User: The target is a PDZ domain-containing protein from Dyadobacter: MPNIENQDPSGKVQSGATLAVTGAESEDEVLLAVENYLRVNKKEELEFALPVKGEDGTYLVKLQ

The starting nanobody, numbered sequentially, is: EVQLVESGGGVVQPGRSLRLSCAASGFILRLYALHWVRQAPGKGLEWIGNIARKGRTNYNPSLKSLVTISRDDSTNTLYLQMNSLRAEDTAIYYCARGKTLTGPGIEALDYWGKGTLVTVSS

Expert: All structures and binding outcomes here are computed predictions, not measurements.

User: The first step is Y32K, K54R and L101N. Binder Y32 hydrogen-bonds to target E27 and D28, K54 bonds to target E44's backbone, and L101 grazes target E47 and F48. Is this an improvement?

Expert: No, it is predicted to be a large step backward, with no reliable placement on the target. Lysine may be a poor substitute for tyrosine's ring and hydroxyl, though any of the changes could contribute.

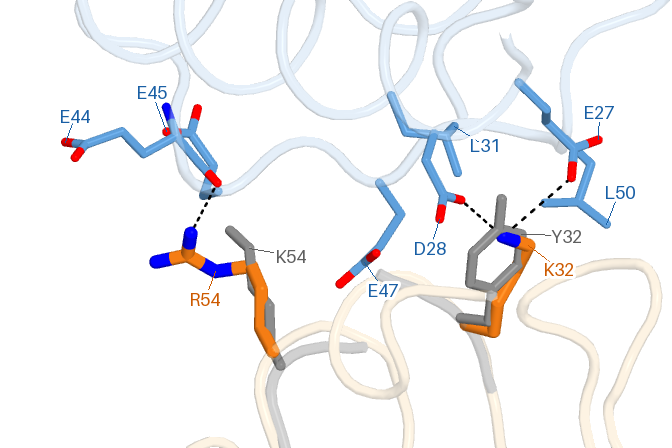
Y32K and K54R near target E27, D28 and E44, with old side chains gray, new ones orange and target residues blue. The close-ups each come from a single predicted structure, whose polar contacts are dashed; a bond that most other predictions lack is treated as absent in the text.

User: Binder G26 grazes target D28, I28 packs against it and forms a backbone hydrogen bond, D110 brushes target L50, and P104 has no stable contact. What is expected from G26A, I28L, P104V and D110E?

Expert: Binding is likely improved, and this becomes the baseline. Binder L28 keeps the backbone bond, the other new residues make no lasting contact, and Y32 loses its bond to target E27. These contacts do not explain the gain.

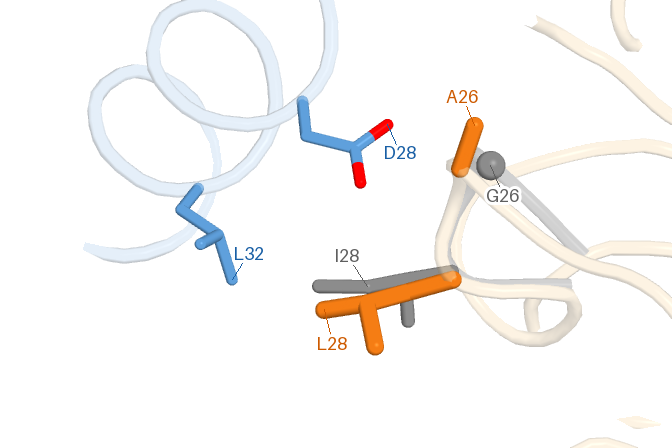
I28L and G26A beside target D28 and L32.

User: A26G and L28I revert two changes, alongside A33L. Of these binder residues, only L28 holds target D28. Does this undermine the baseline?

Expert: No, it builds on it with a large predicted gain and becomes the new baseline. Binder I28 packs against target D28 again, Y32 regains its bond to target E27, and L101 gains packing against target A49. L33 has no stable contact and might shape the loops indirectly, but its effect is not isolated.

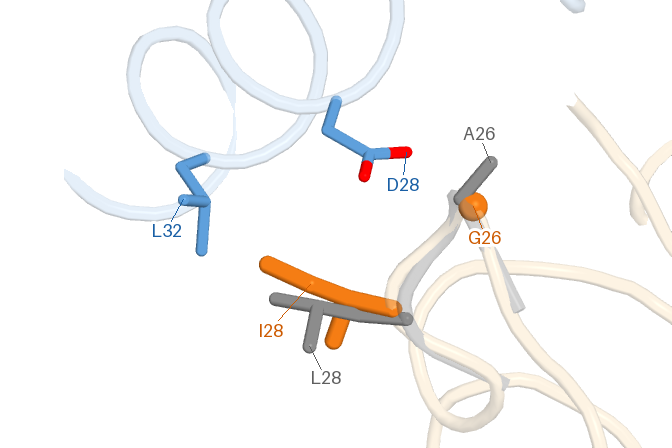
L28I and A26G beside target D28 and L32.

User: Binder L31 and Y32 lie against the target helix around D28, and R97 forms a salt bridge with target E27. Do L31Y, Y32A and R97M reduce binding?

Expert: Yes, predicted binding falls sharply, and no dependable complex emerges. Losing a ring and a charge while enlarging the leucine probably spoils the fit to this acidic helix.

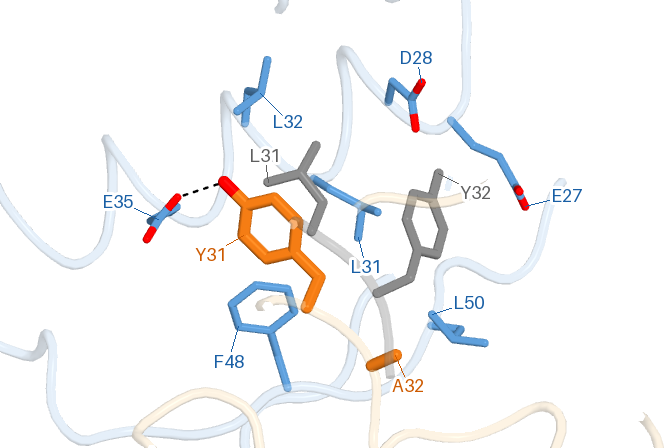
L31Y and Y32A near target E27, D28, L31 and L32.

User: Binder I28 and L31 touch target D28, R53 pairs with target E35 and E47, and G98 has no regular partner. Is I28Y, L31S, R53N and G98W an improvement?

Expert: No, it is a major predicted setback, without a clear binding position. Serine offers less nonpolar surface and asparagine cannot form salt bridges, both plausible costs.

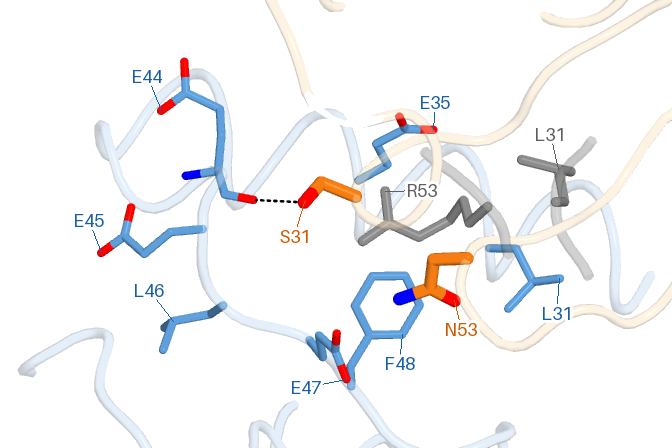
R53N and L31S near target L31, E35 and E47.

User: Besides its salt bridges, binder R53 rests against target F48, while T102 touches target E47 and E110 grazes target L50. What is expected from R53L, T102N and E110Y?

Expert: Binding is likely much impaired. Binder L53 still meets target F48 but loses the bridges, N102 skims target V52, and Y110 makes no lasting contact. Binder Y32 and L101 also lose contacts. This suggests packing alone cannot replace arginine's charge.

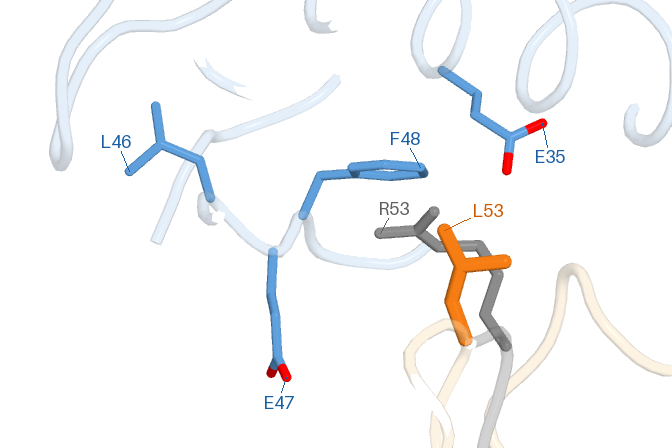
R53L beside target E35, E47 and F48.

User: R53Y, K54N and R97A replace the binder's partners for target E35, E47, E44 and E27. Does that undermine the baseline?

Expert: Yes, severely in the prediction, which finds no convincing arrangement. Removing three positive charges probably weakens attraction to this acidic surface.

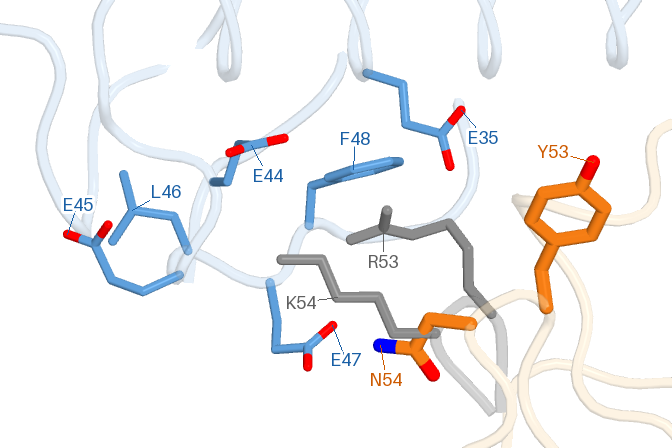
R53Y and K54N laid onto the earlier design's pose, near target E35, E44 and E47.

User: Do R53I, K54S and E110M reduce binding? The old residues meet target E35 and E47, the E44 backbone and, faintly, L50.

Expert: Yes, modelled binding drops steeply, leaving the placement uncertain. Isoleucine cannot pair with glutamates, and serine may be too short to reach the backbone.

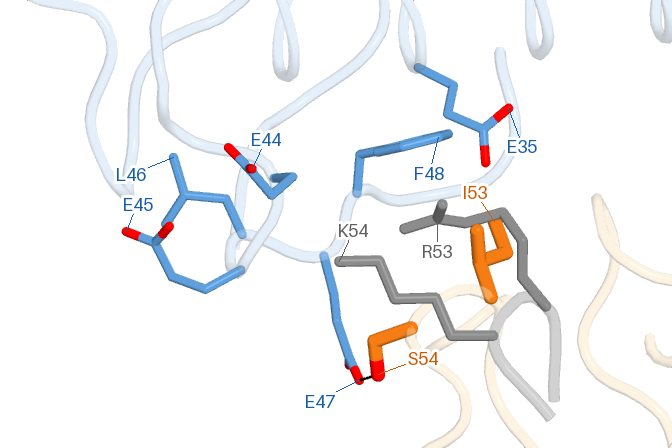
R53I and K54S near target E35, E44 and E47.

User: Binder Y32 bonds to target E27 and D28, while R53 and T102 share target E47. Is Y32K, R53K and T102N an improvement?

Expert: No, it is predicted to be far worse, with no trustworthy complex. The binder becomes more positive, so shape and hydrogen-bond geometry seem to matter beyond charge.

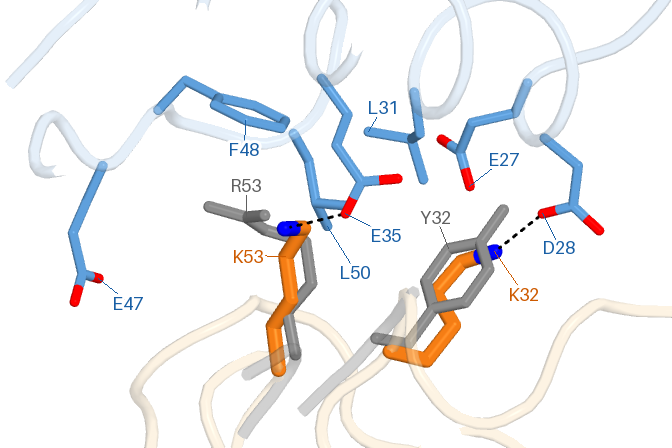
Y32K and R53K near target E27, D28, E35 and E47.

User: What is expected from K54E, R97K and G98A? Binder K54 bonds to target E44's backbone, R97 pairs with target E27, and G98 lacks a partner.

Expert: Binding is likely much impaired. Binder K97 keeps the bridge, but E54 and A98 make no stable contact, and R53 loses its bridge to target E47. The new glutamate is plausibly repelled by the target's acidic loop.

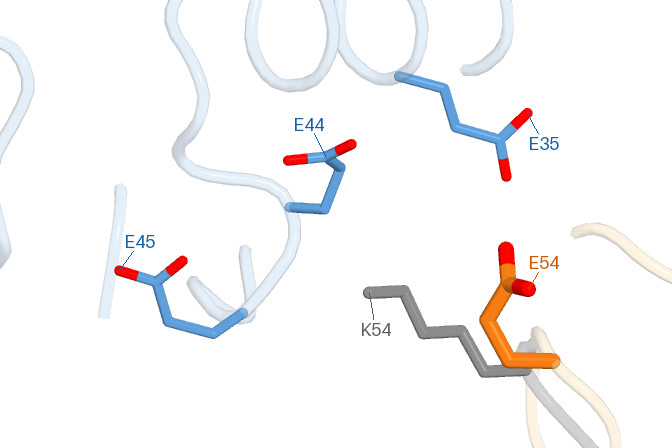
K54E near target E35, E44 and E45.

User: Binder F27 brushes target D28, L31 lies on the target helix, R53 bridges target E35 and E47, and T100 has no consistent contact. Do F27D, L31Q, R53I and T100I undermine the baseline?

Expert: Yes, the predicted loss is large, and no clear binding mode remains. Lost salt bridges, poorer nonpolar packing and an acid near target D28 could all contribute.

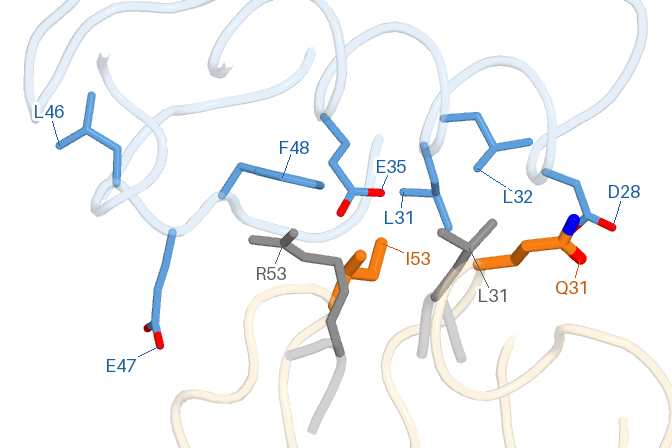
R53I and L31Q near target L31, L32, E35 and E47.

User: Do I28Y, R30K, Y32W and R97L reduce binding? Binder R30 forms a salt bridge with target E35, and the others engage target E27 or D28.

Expert: Yes, expected binding falls greatly, with no reliable fit. Bulkier rings may crowd the helix, while leucine cannot pair with target E27.

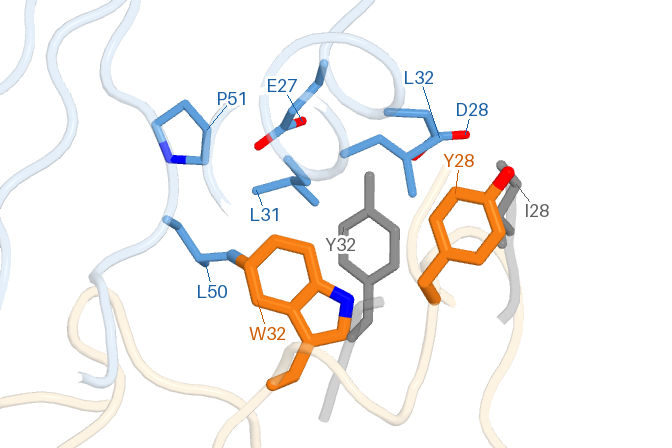
Y32W and I28Y near target E27, D28 and L50.

User: Binder L101 rests against target F48, A49 and L50, E110 skims that L50, and G98 and A108 lack stable contacts. Is G98A, L101N, A108Y and E110D an improvement?

Expert: No, it is a predicted step backward. Binder N101 hydrogen-bonds to target F48's backbone and still touches target L50, which A98 grazes. However, Y32 loses its bond to target E27, and T102 its packing against target E47. The new bond apparently cannot repay those losses.

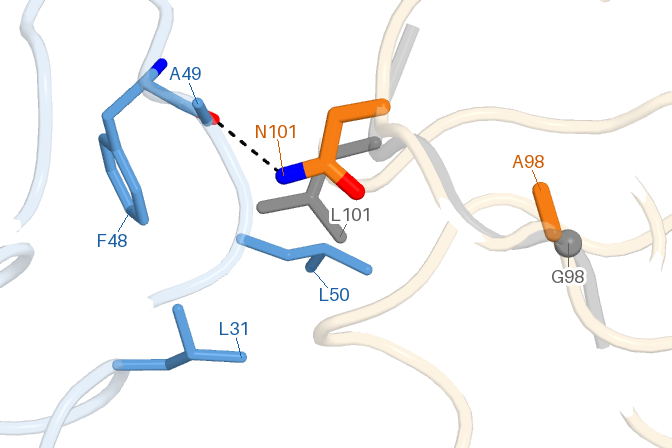
L101N and G98A beside target F48, A49 and L50.

User: What is expected from R30N, G98P and T102V? Binder R30 pairs with target E35, T102 touches target E47, and G98 has no partner.

Expert: Binding is likely much impaired, and the docking is uncertain. Asparagine gives up a salt bridge, and proline may distort the binder's CDR3 loop.

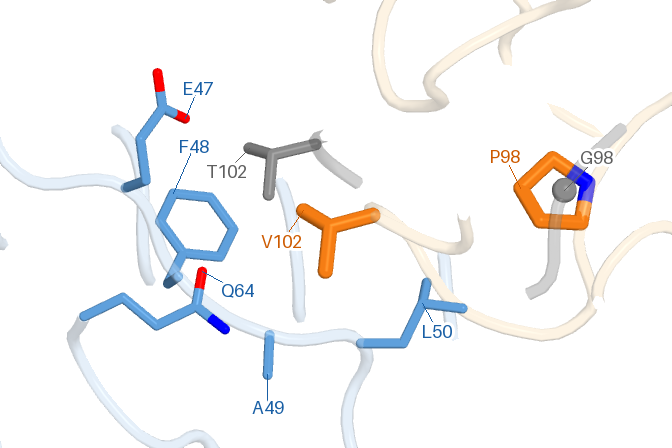
T102V and G98P laid onto the earlier design's pose, near target E47 and L50.

User: Binder I28 holds target D28, K54 reaches target E44's backbone, and T100 has no lasting contact. Do I28K, K54Y and T100M undermine the baseline?

Expert: Yes, heavily, according to the prediction, which yields no credible placement. Tyrosine may fit the acidic loop poorly, and lysine may not reproduce isoleucine's packing.

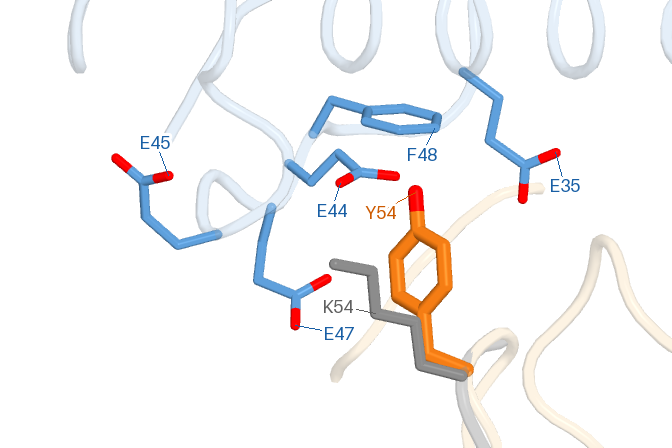
K54Y laid onto the earlier design's pose, near target E44 and E45.

User: Do K54V, R56Q, R97N and T102N reduce binding? Binder K54 and R97 engage target E44 and E27, respectively, while T102 touches target E47 and R56 brushes it.

Expert: Yes, predicted binding declines. Binder N102 gains a hydrogen bond to target Q64, but the other new residues make no stable contact, and R53 loses its bridge to target E47 and packing against target E35. Lost positive charge probably outweighs the added bond.

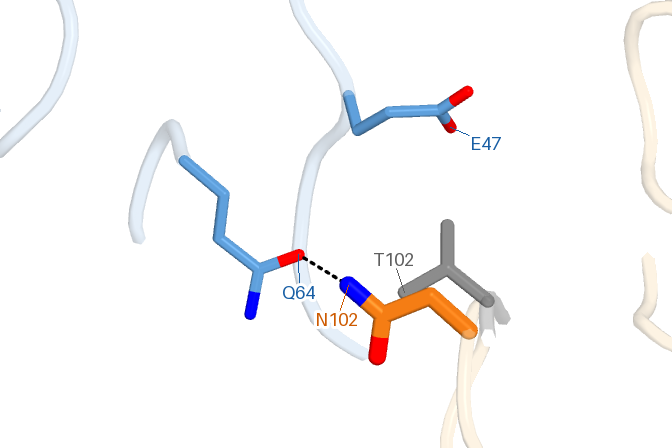
T102N beside target E47 and Q64.

User: Which design is best overall?

Expert: The third step's design, carrying A33L, P104V and D110E, is predicted to bind far better than the start: EVQLVESGGGVVQPGRSLRLSCAASGFILRLYLLHWVRQAPGKGLEWIGNIARKGRTNYNPSLKSLVTISRDDSTNTLYLQMNSLRAEDTAIYYCARGKTLTGVGIEALEYWGKGTLVTVSS

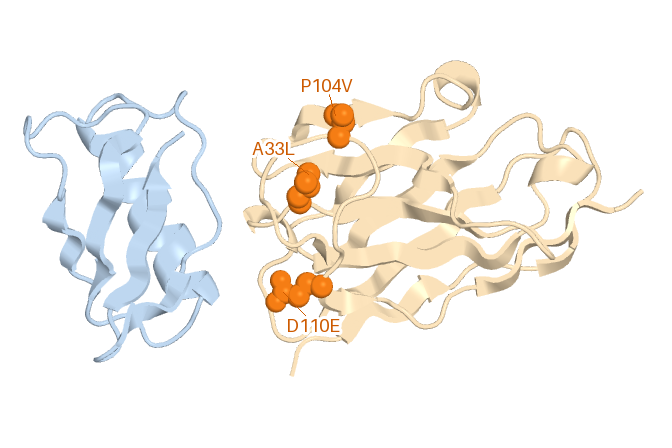
The final complex, with the target pale blue, the binder pale orange and side chains that differ from the start as orange spheres.

User: What does this target want from a binder?

Expert: The predictions favor well-placed positive side chains: binder R30 and R53 at target E35, R53 also at target E47, K54 at the target E44 backbone, and R97 at target E27. They also favor aliphatic binder I28 and L31 against the helix, Y32 for both ring packing and hydrogen bonds, nonpolar L101 against target F48 to L50, and compact T102 beside target E47. The retained changes make little direct contact, so any help is probably indirect.

The predictions disfavor removing or reversing those charges, making the packing leucines polar, and replacing Y32. Because the changes come in groups, each single-position preference remains an inference.